Researcher: The target is a PadR-like family transcriptional regulator from Actinomycetes: MTTPPRLTKATLAVIDVLTAANEADPMWGLRICEEADLGPGTVYPILERLAEIGWLTSYWEAEQPSGRPRRRYYQLTGAGRMEAAAAKAARESRRRRWRPRGTAAPGFEAP

The starting binder is a nanobody: EVQLVESGGGVVQPGGSLRLSCVASRITVSLYVMAWYRQTPGNQRDWLATIDYDGRLWYADSVKGRFTVSRDNAKNTVYLQMNSLRPEDTALYYCRDLEYQYWGQGTLVTVSS

A model of the two together, with the target as the first chain:
Amino acid sequence: MTTPPRLTKATLAVIDVLTAANEADPMWGLRICEEADLGPGTVYPILERLAEIGWLTSYWEAEQPSGRPRRRYYQLTGAGRMEAAAAKAARESRRRRWRPRGTAAPGFEAP
Amino acid sequence: EVQLVESGGGVVQPGGSLRLSCVASRITVSLYVMAWYRQTPGNQRDWLATIDYDGRLWYADSVKGRFTVSRDNAKNTVYLQMNSLRPEDTALYYCRDLEYQYWGQGTLVTVSS
């Protein structure tokens, strides 16, 4: 599936966390929940969906399966970063134009 | 490989209670993020509750106040205590480790008179 569905506000929040934070530290599911201020019931399905469409990859922390916690880290793929940025720009363009028509110029329309 | 085995399902009357169990192998449940889901026929699986390795708890609004997730580290088991059950709680209930993303086979809960 190369065409993503509509990006929800929650999905964009997860993407923003992965975009901004991946440059410094790897992200795992609960950390994403905390950073995006979203619960696991919202975040984990989003992570799975983004991985299915190839926008994310995940990998295990480099640790032994010795009972020590192993985190699944997530990061945007190169394609995911580009496609997410394009989808955000398209959403922003639609958002600017979606307002009900009025008598004012587009930049001064009342809701 | 990780195996999750749910049990404790059954038939119960509205207003009743059940405790579901999820026994894990090959992982220590206290060190992983464990969750409960349920599925009704023809629908996707719905998240219900999560307990993380720090003991932090999250619940779906639909079950908050009625369901409680907990764990027993000595038995390597995660529990879902379900109280005040309603007919709409009838579903196949699944335990899941969110890090390995495996599903168990599920245990059936039927709420009917």

How does it sit on the target?

Modeller: The structures and binding effects I describe are all computed, and would need experiments to confirm them. Numbering runs sequentially along each chain, not by an antibody scheme.

The binder's V33, D52 and Y53 gather around target L30, and Y53 also hydrogen-bonds to target W28. Binder T50 and W58 rest on target P40, with framework W47 against target G41. In CDR3, L98 meets target Y44, Y100 lies against target W60 and R70, and E99 makes a backbone hydrogen bond to target R72. Binder R56 and R96 form salt bridges with target E34 and E48, respectively.

Researcher: Binder L31 touches target R68 and P69, while W58 covers target P40. Describe how the L31N+W58Y variant binds compared with the start.

Modeller: It is predicted to bind more weakly, with no reliable pose. Both mutations reduce nonpolar surface next to a proline, which may matter, but their effects cannot be separated.

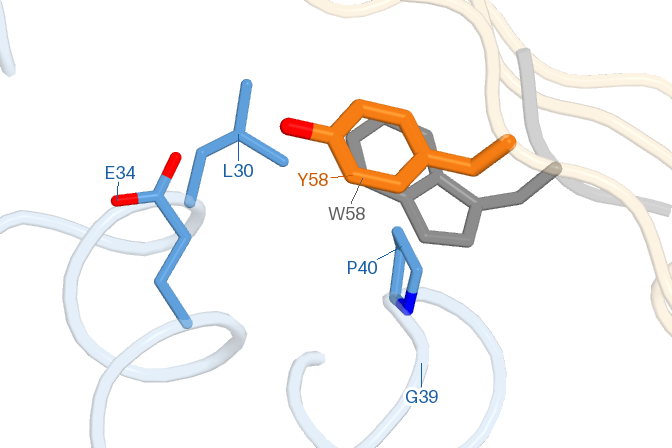
W58Y near target L30, E34, G39 and P40, with the old side chain gray, the new one orange and target residues blue. Only one of the repeated predictions is pictured each time, with dashes for its possible hydrogen bonds; only those that persist from model to model count as bonds in the text.

Researcher: Binder Q101 only grazes target E48, R72 and Y74. What would you expect Q101R to do to binding, if anything?

Modeller: Probably nothing, going by the prediction, so Q101 stays. The arginine contacts target E48 and hydrogen-bonds to Y74, but sits near the target's positive R72. Repulsion may cancel the gains.

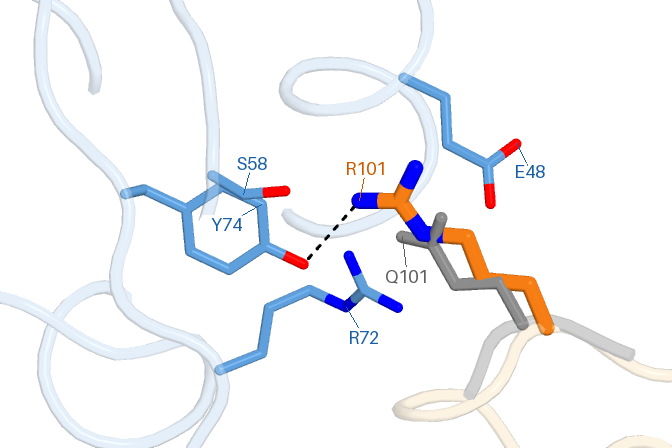
Q101R with target E48, S58, R72 and Y74.

Researcher: How does L31D+R56Y change affinity, given that L31 contacts target R68 and P69, and R56 pairs with target E34?

Modeller: It lowers predicted affinity, and the binder's placement becomes uncertain. Tyrosine cannot keep the salt bridge, and aspartate is a poor partner for a proline ring, so either could be responsible.

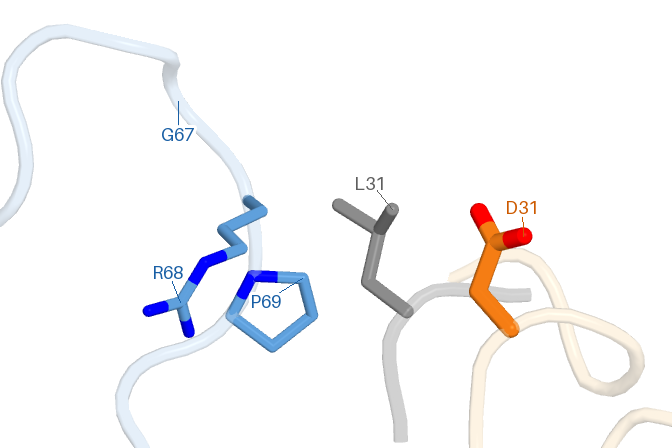
L31D with target G67, R68 and P69.

Researcher: Binder V33 leans on target L30. Can you tell me whether V33W improves or worsens binding?

Modeller: It worsens predicted binding. No dependable arrangement emerges, perhaps because tryptophan needs more room than this spot offers.

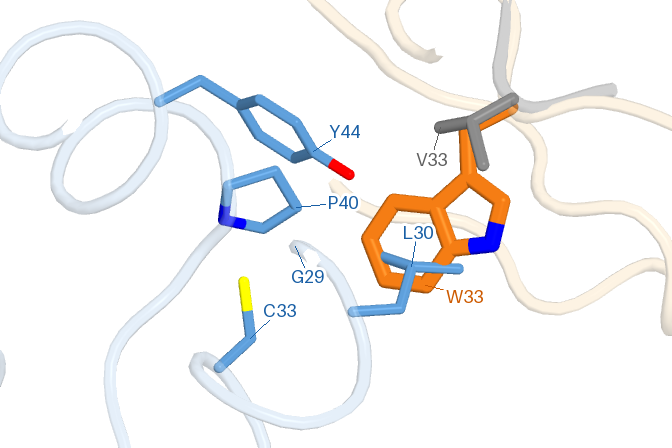
V33W laid onto the earlier design's pose, with target G29, L30, C33, P40 and Y44.

Researcher: Binder L98 lies against target Y44. Describe how the L98S variant compares with the start.

Modeller: It is modelled as binding more weakly, and its contacts cannot be assigned. A small, polar serine probably cannot replace leucine's hydrophobic contact with the aromatic ring.

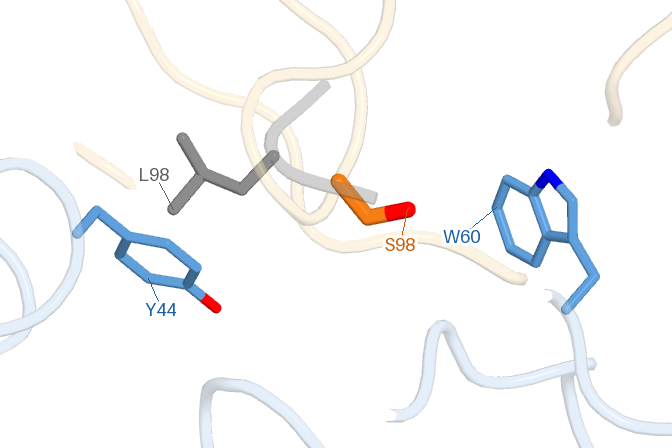
L98S with target Y44 and W60.

Researcher: Binder V33 touches target L30, and Y100 touches target W60 and R70. What would you expect from V33I+Y100I?

Modeller: Stronger binding is predicted, making this the best design so far, and both mutations carry forward. I33 still meets target L30, while I100 has no consistent partner. Binder E99 gains packing against target Y44 and R72 and a hydrogen bond to Y74. A snugger fit at 33 or a resettled CDR3 could explain it, but neither mutation is tested alone.

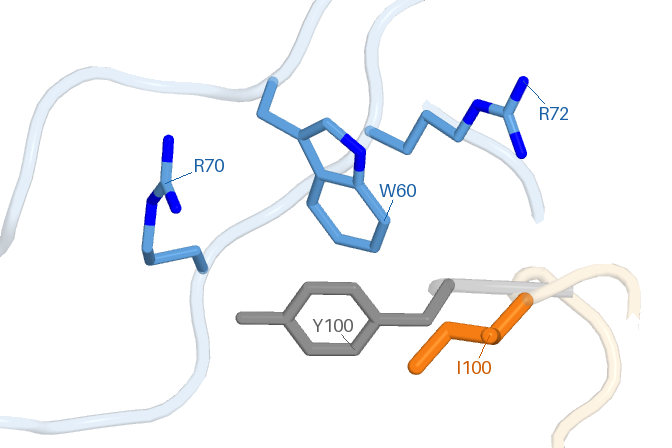
Y100I with target W60, R70 and R72.

Researcher: In this design, L31 rests on target P69 and L98 on target Y44. How does L31G+L98Y change affinity?

Modeller: Predicted affinity falls sharply, leaving no trustworthy pose. Glycine removes a packing side chain and tyrosine may crowd target Y44, though the share of each is unknown.

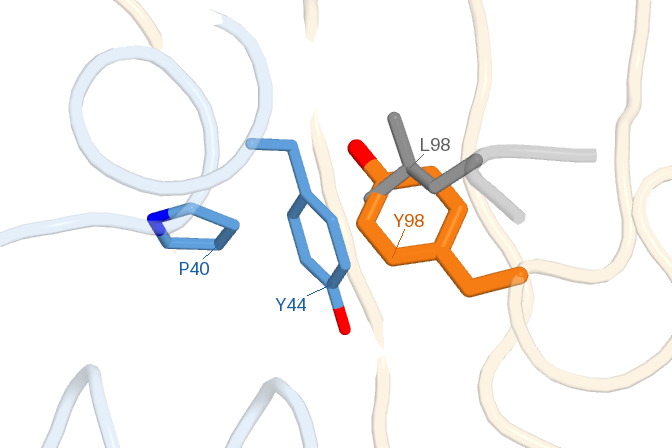
L98Y with target P40 and Y44.

Researcher: Binder D52 sits against target L30. Does D52G improve or worsen binding?

Modeller: It worsens it in the prediction. G52 makes no lasting contact, binder L31 loses target P69, and binder E99 loses its hydrogen bond to target Y74. Those wider losses suggest the aspartate helps seat the binder as a whole.

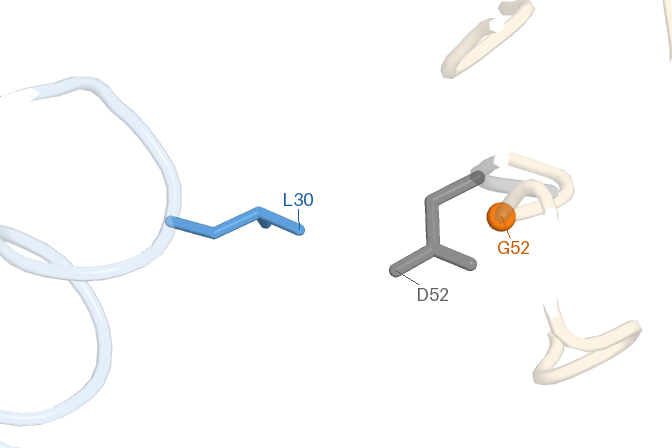
D52G with target L30.

Researcher: At that same contact with target L30, how does the D52M variant compare with the best design so far?

Modeller: It is predicted to bind far more weakly, without settling into a clear position. Methionine might seem a natural partner for leucine, but this result and the glycine one suggest that aspartate's compact shape or polarity matters here.

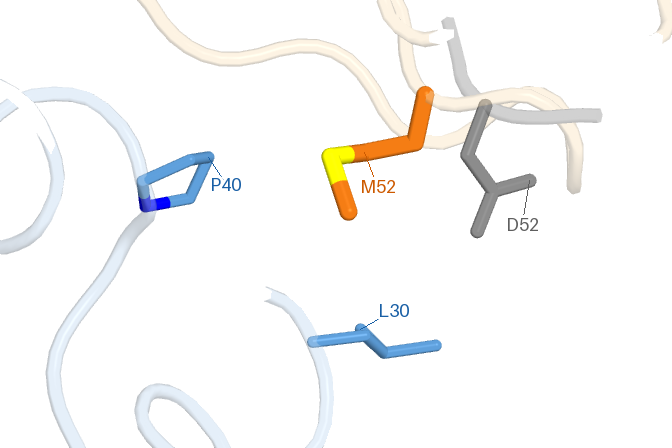
D52M with target L30 and P40.

Researcher: Binder I33 contacts target L30, and Y53 now contacts target L30 and P69. What should I33K+Y53F do to binding?

Modeller: It is expected to weaken it greatly, and the interface is too uncertain to read. Placing a charge against target L30 is a plausible cause, although losing the tyrosine hydroxyl could contribute.

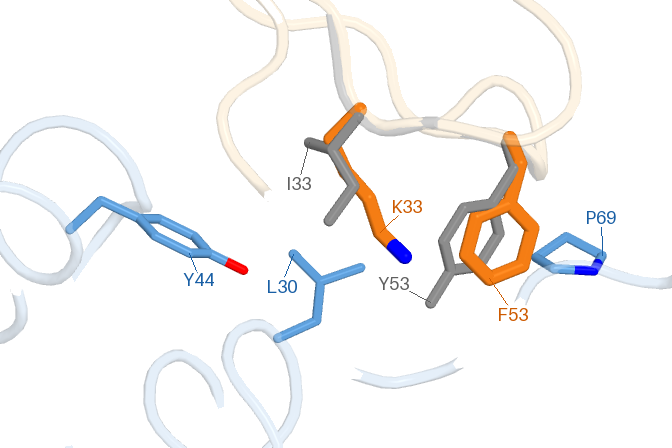
I33K+Y53F laid onto the earlier design's pose, with target L30, Y44 and P69.

Researcher: Binder T50 rests on target P40. How does T50W change affinity?

Modeller: It greatly lowers computed affinity, with no convincing docked arrangement. The target's G39, P40 and G41 probably allow a close approach that suits threonine and leaves little space for an indole ring.

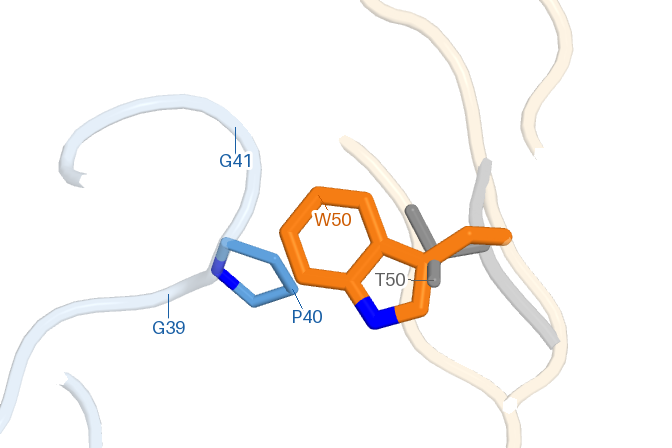
T50W laid onto the earlier design's pose, with target G39, P40 and G41.

Researcher: Binder Y32 has no stable contact with the target. Can you tell me whether Y32R improves or worsens binding?

Modeller: It improves predicted binding, so Y32R joins the best design so far. R32 lies against target W60, although binder E99 loses its hydrogen bond to target Y74. A positive side chain can interact favorably with an aromatic ring, which may outweigh that loss.

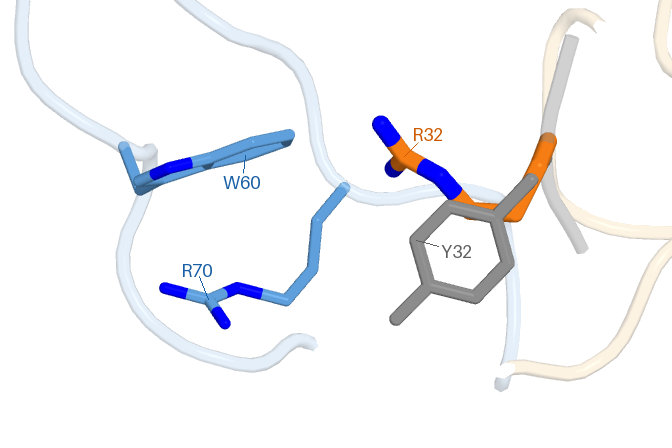
Y32R with target W60 and R70.

Researcher: Binder Y53 touches target L30 and P69. Binder E99 now touches target Y44, W60 and R72, with a hydrogen bond to Y44 and a backbone one to R72. Describe how the Y53I+E99M variant binds.

Modeller: Far more weakly than the best design so far, according to the prediction, and with no reliable placement. Losing the aromatic ring at 53 or the carboxylate at 99 could each disrupt a well-connected position.

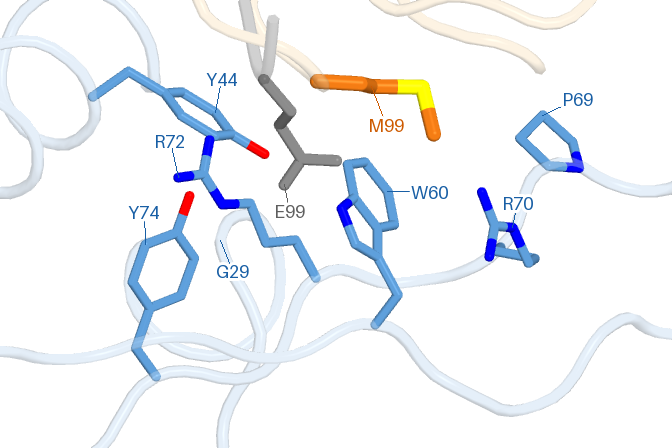
E99M with target residues including Y44, W60, R72 and Y74.

Researcher: What would you expect from I33S, which replaces the isoleucine against target L30?

Modeller: Much weaker predicted binding. The pose is unresolved, but serine is probably too small and polar to cover the leucine. Together with the tryptophan result, this points to a medium-sized hydrophobic side chain.

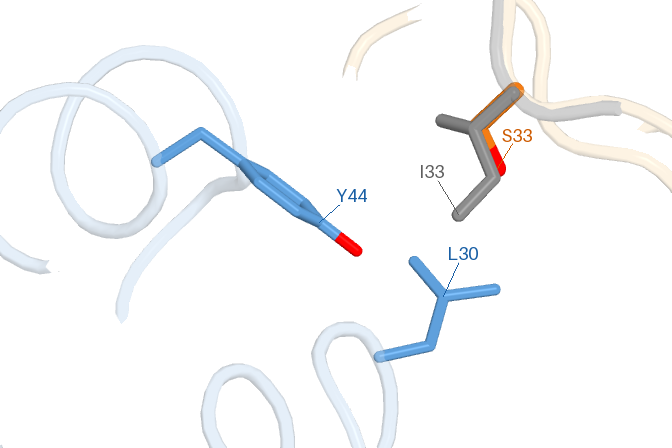
I33S laid onto the earlier design's pose, with target L30 and Y44.

Researcher: Binder L31 still meets target P69. How does L31Y change affinity?

Modeller: It lowers the modelled affinity. Tyrosine also meets target P69, so the contacts do not explain the drop.

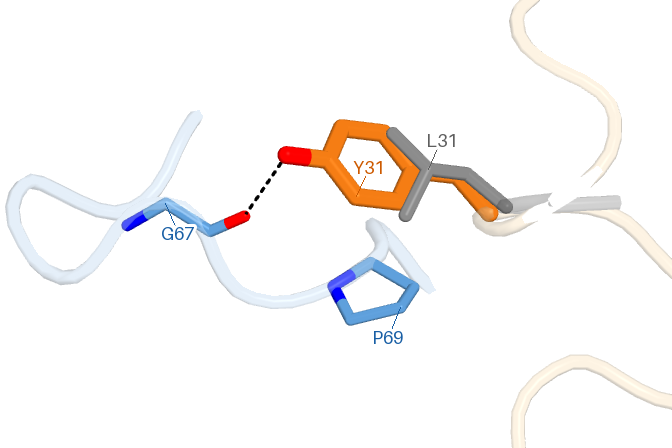
L31Y with target G67 and P69.

Researcher: Binder E99 lies among target Y44, W60 and R72. Does E99K improve or worsen binding?

Modeller: It worsens predicted binding severely, and no credible complex emerges. Reversing the charge near target R72 probably brings repulsion, and lysine's side chain cannot accept a hydrogen bond from target Y44.

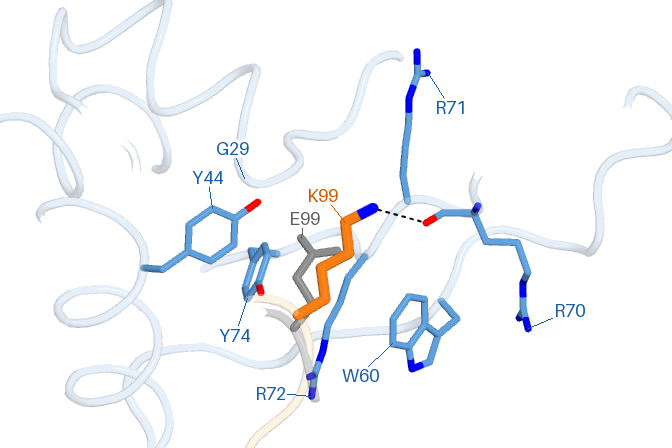
E99K with target residues including Y44, W60, R70 and R72.

Researcher: L31I swaps the leucine on target P69 for its isomer. How does that variant compare with the best design so far?

Modeller: It is computed to bind more weakly, although the contact with target P69 remains. The contacts again give no explanation, but leucine's particular shape may fit better than either isoleucine or tyrosine.

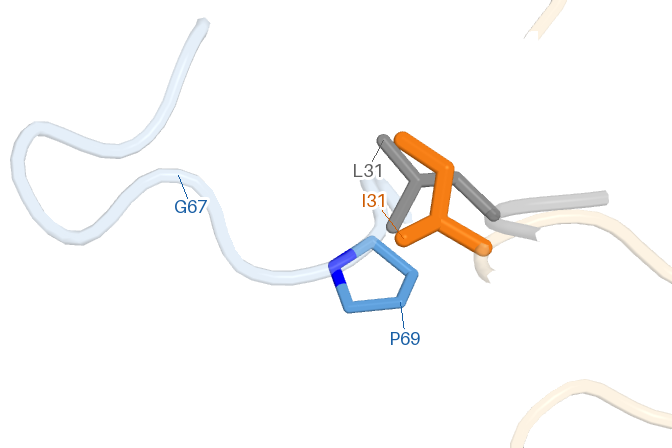
L31I with target G67 and P69.

Researcher: Binder R32 lies on target W60, and L98 on target Y44. What would you expect R32K+L98Y to do?

Modeller: It is predicted to weaken binding greatly, leaving the contacts undetermined. Both variants containing L98Y fare badly, which hints that a rigid ring fits poorly there. Each has another mutation, however, and losing arginine's flat guanidinium group may also matter here.

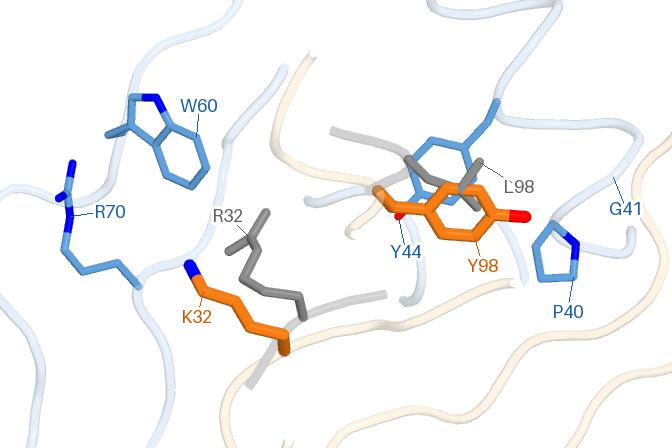
R32K+L98Y with target P40, G41, Y44, W60 and R70.

Researcher: How does L98M, at that same contact with target Y44, change affinity?

Modeller: It raises predicted affinity and is kept. M98 reaches both target P40 and Y44. Binder I33 also gains contact with target Y44, and binder Q101 hydrogen-bonds to target E48. Methionine probably supplies the nonpolar surface serine lacks, while bending in ways leucine and tyrosine cannot.

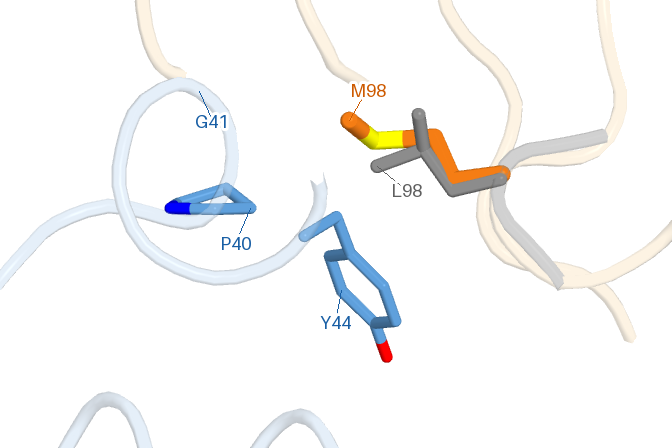
L98M with target P40, G41 and Y44.

Researcher: Which design is best overall?

Modeller: The one carrying Y32R+V33I+L98M+Y100I, which has a confidently modelled interface and is predicted to bind far better than the start: EVQLVESGGGVVQPGGSLRLSCVASRITVSLRIMAWYRQTPGNQRDWLATIDYDGRLWYADSVKGRFTVSRDNAKNTVYLQMNSLRPEDTALYYCRDMEIQYWGQGTLVTVSS

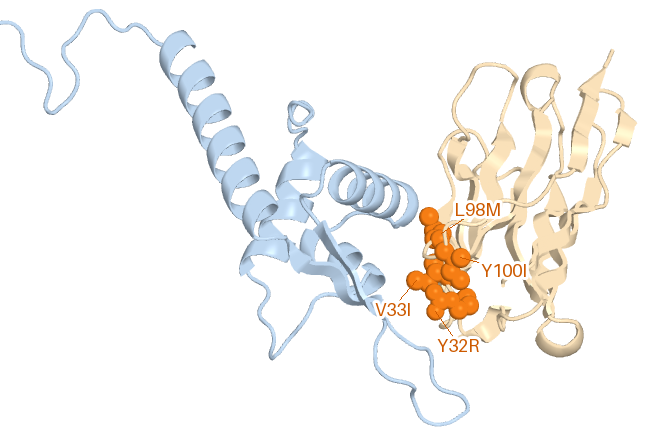
The whole final complex, with the target pale blue, the binder pale orange and the side chains of Y32R+V33I+L98M+Y100I as orange spheres.

Researcher: What does this target want from a binder?

Modeller: The predictions favor closely fitted packing over target L30, P40 and Y44. On the binder, that means a medium hydrophobic residue such as isoleucine at 33, flexible methionine at 98, and compact T50 and D52, with the aromatic W47, Y53 and W58 around them. They also favor leucine at 31 against target P69 and arginine at 32 against target W60.

Among the polar contacts, they favor glutamate at 99, beside target Y44 and R72. The best design also keeps R56 and R96 opposite target E34 and E48, with Q101 hydrogen-bonding to the latter, though no variant isolates either salt bridge.

The predictions argue against tryptophan at binder positions 33 or 50, serine at 33 or 98, glycine or methionine at 52, and a positive charge at 99. Even a conservative swap needs care, since isoleucine at 31 keeps its contact and still lowers predicted affinity.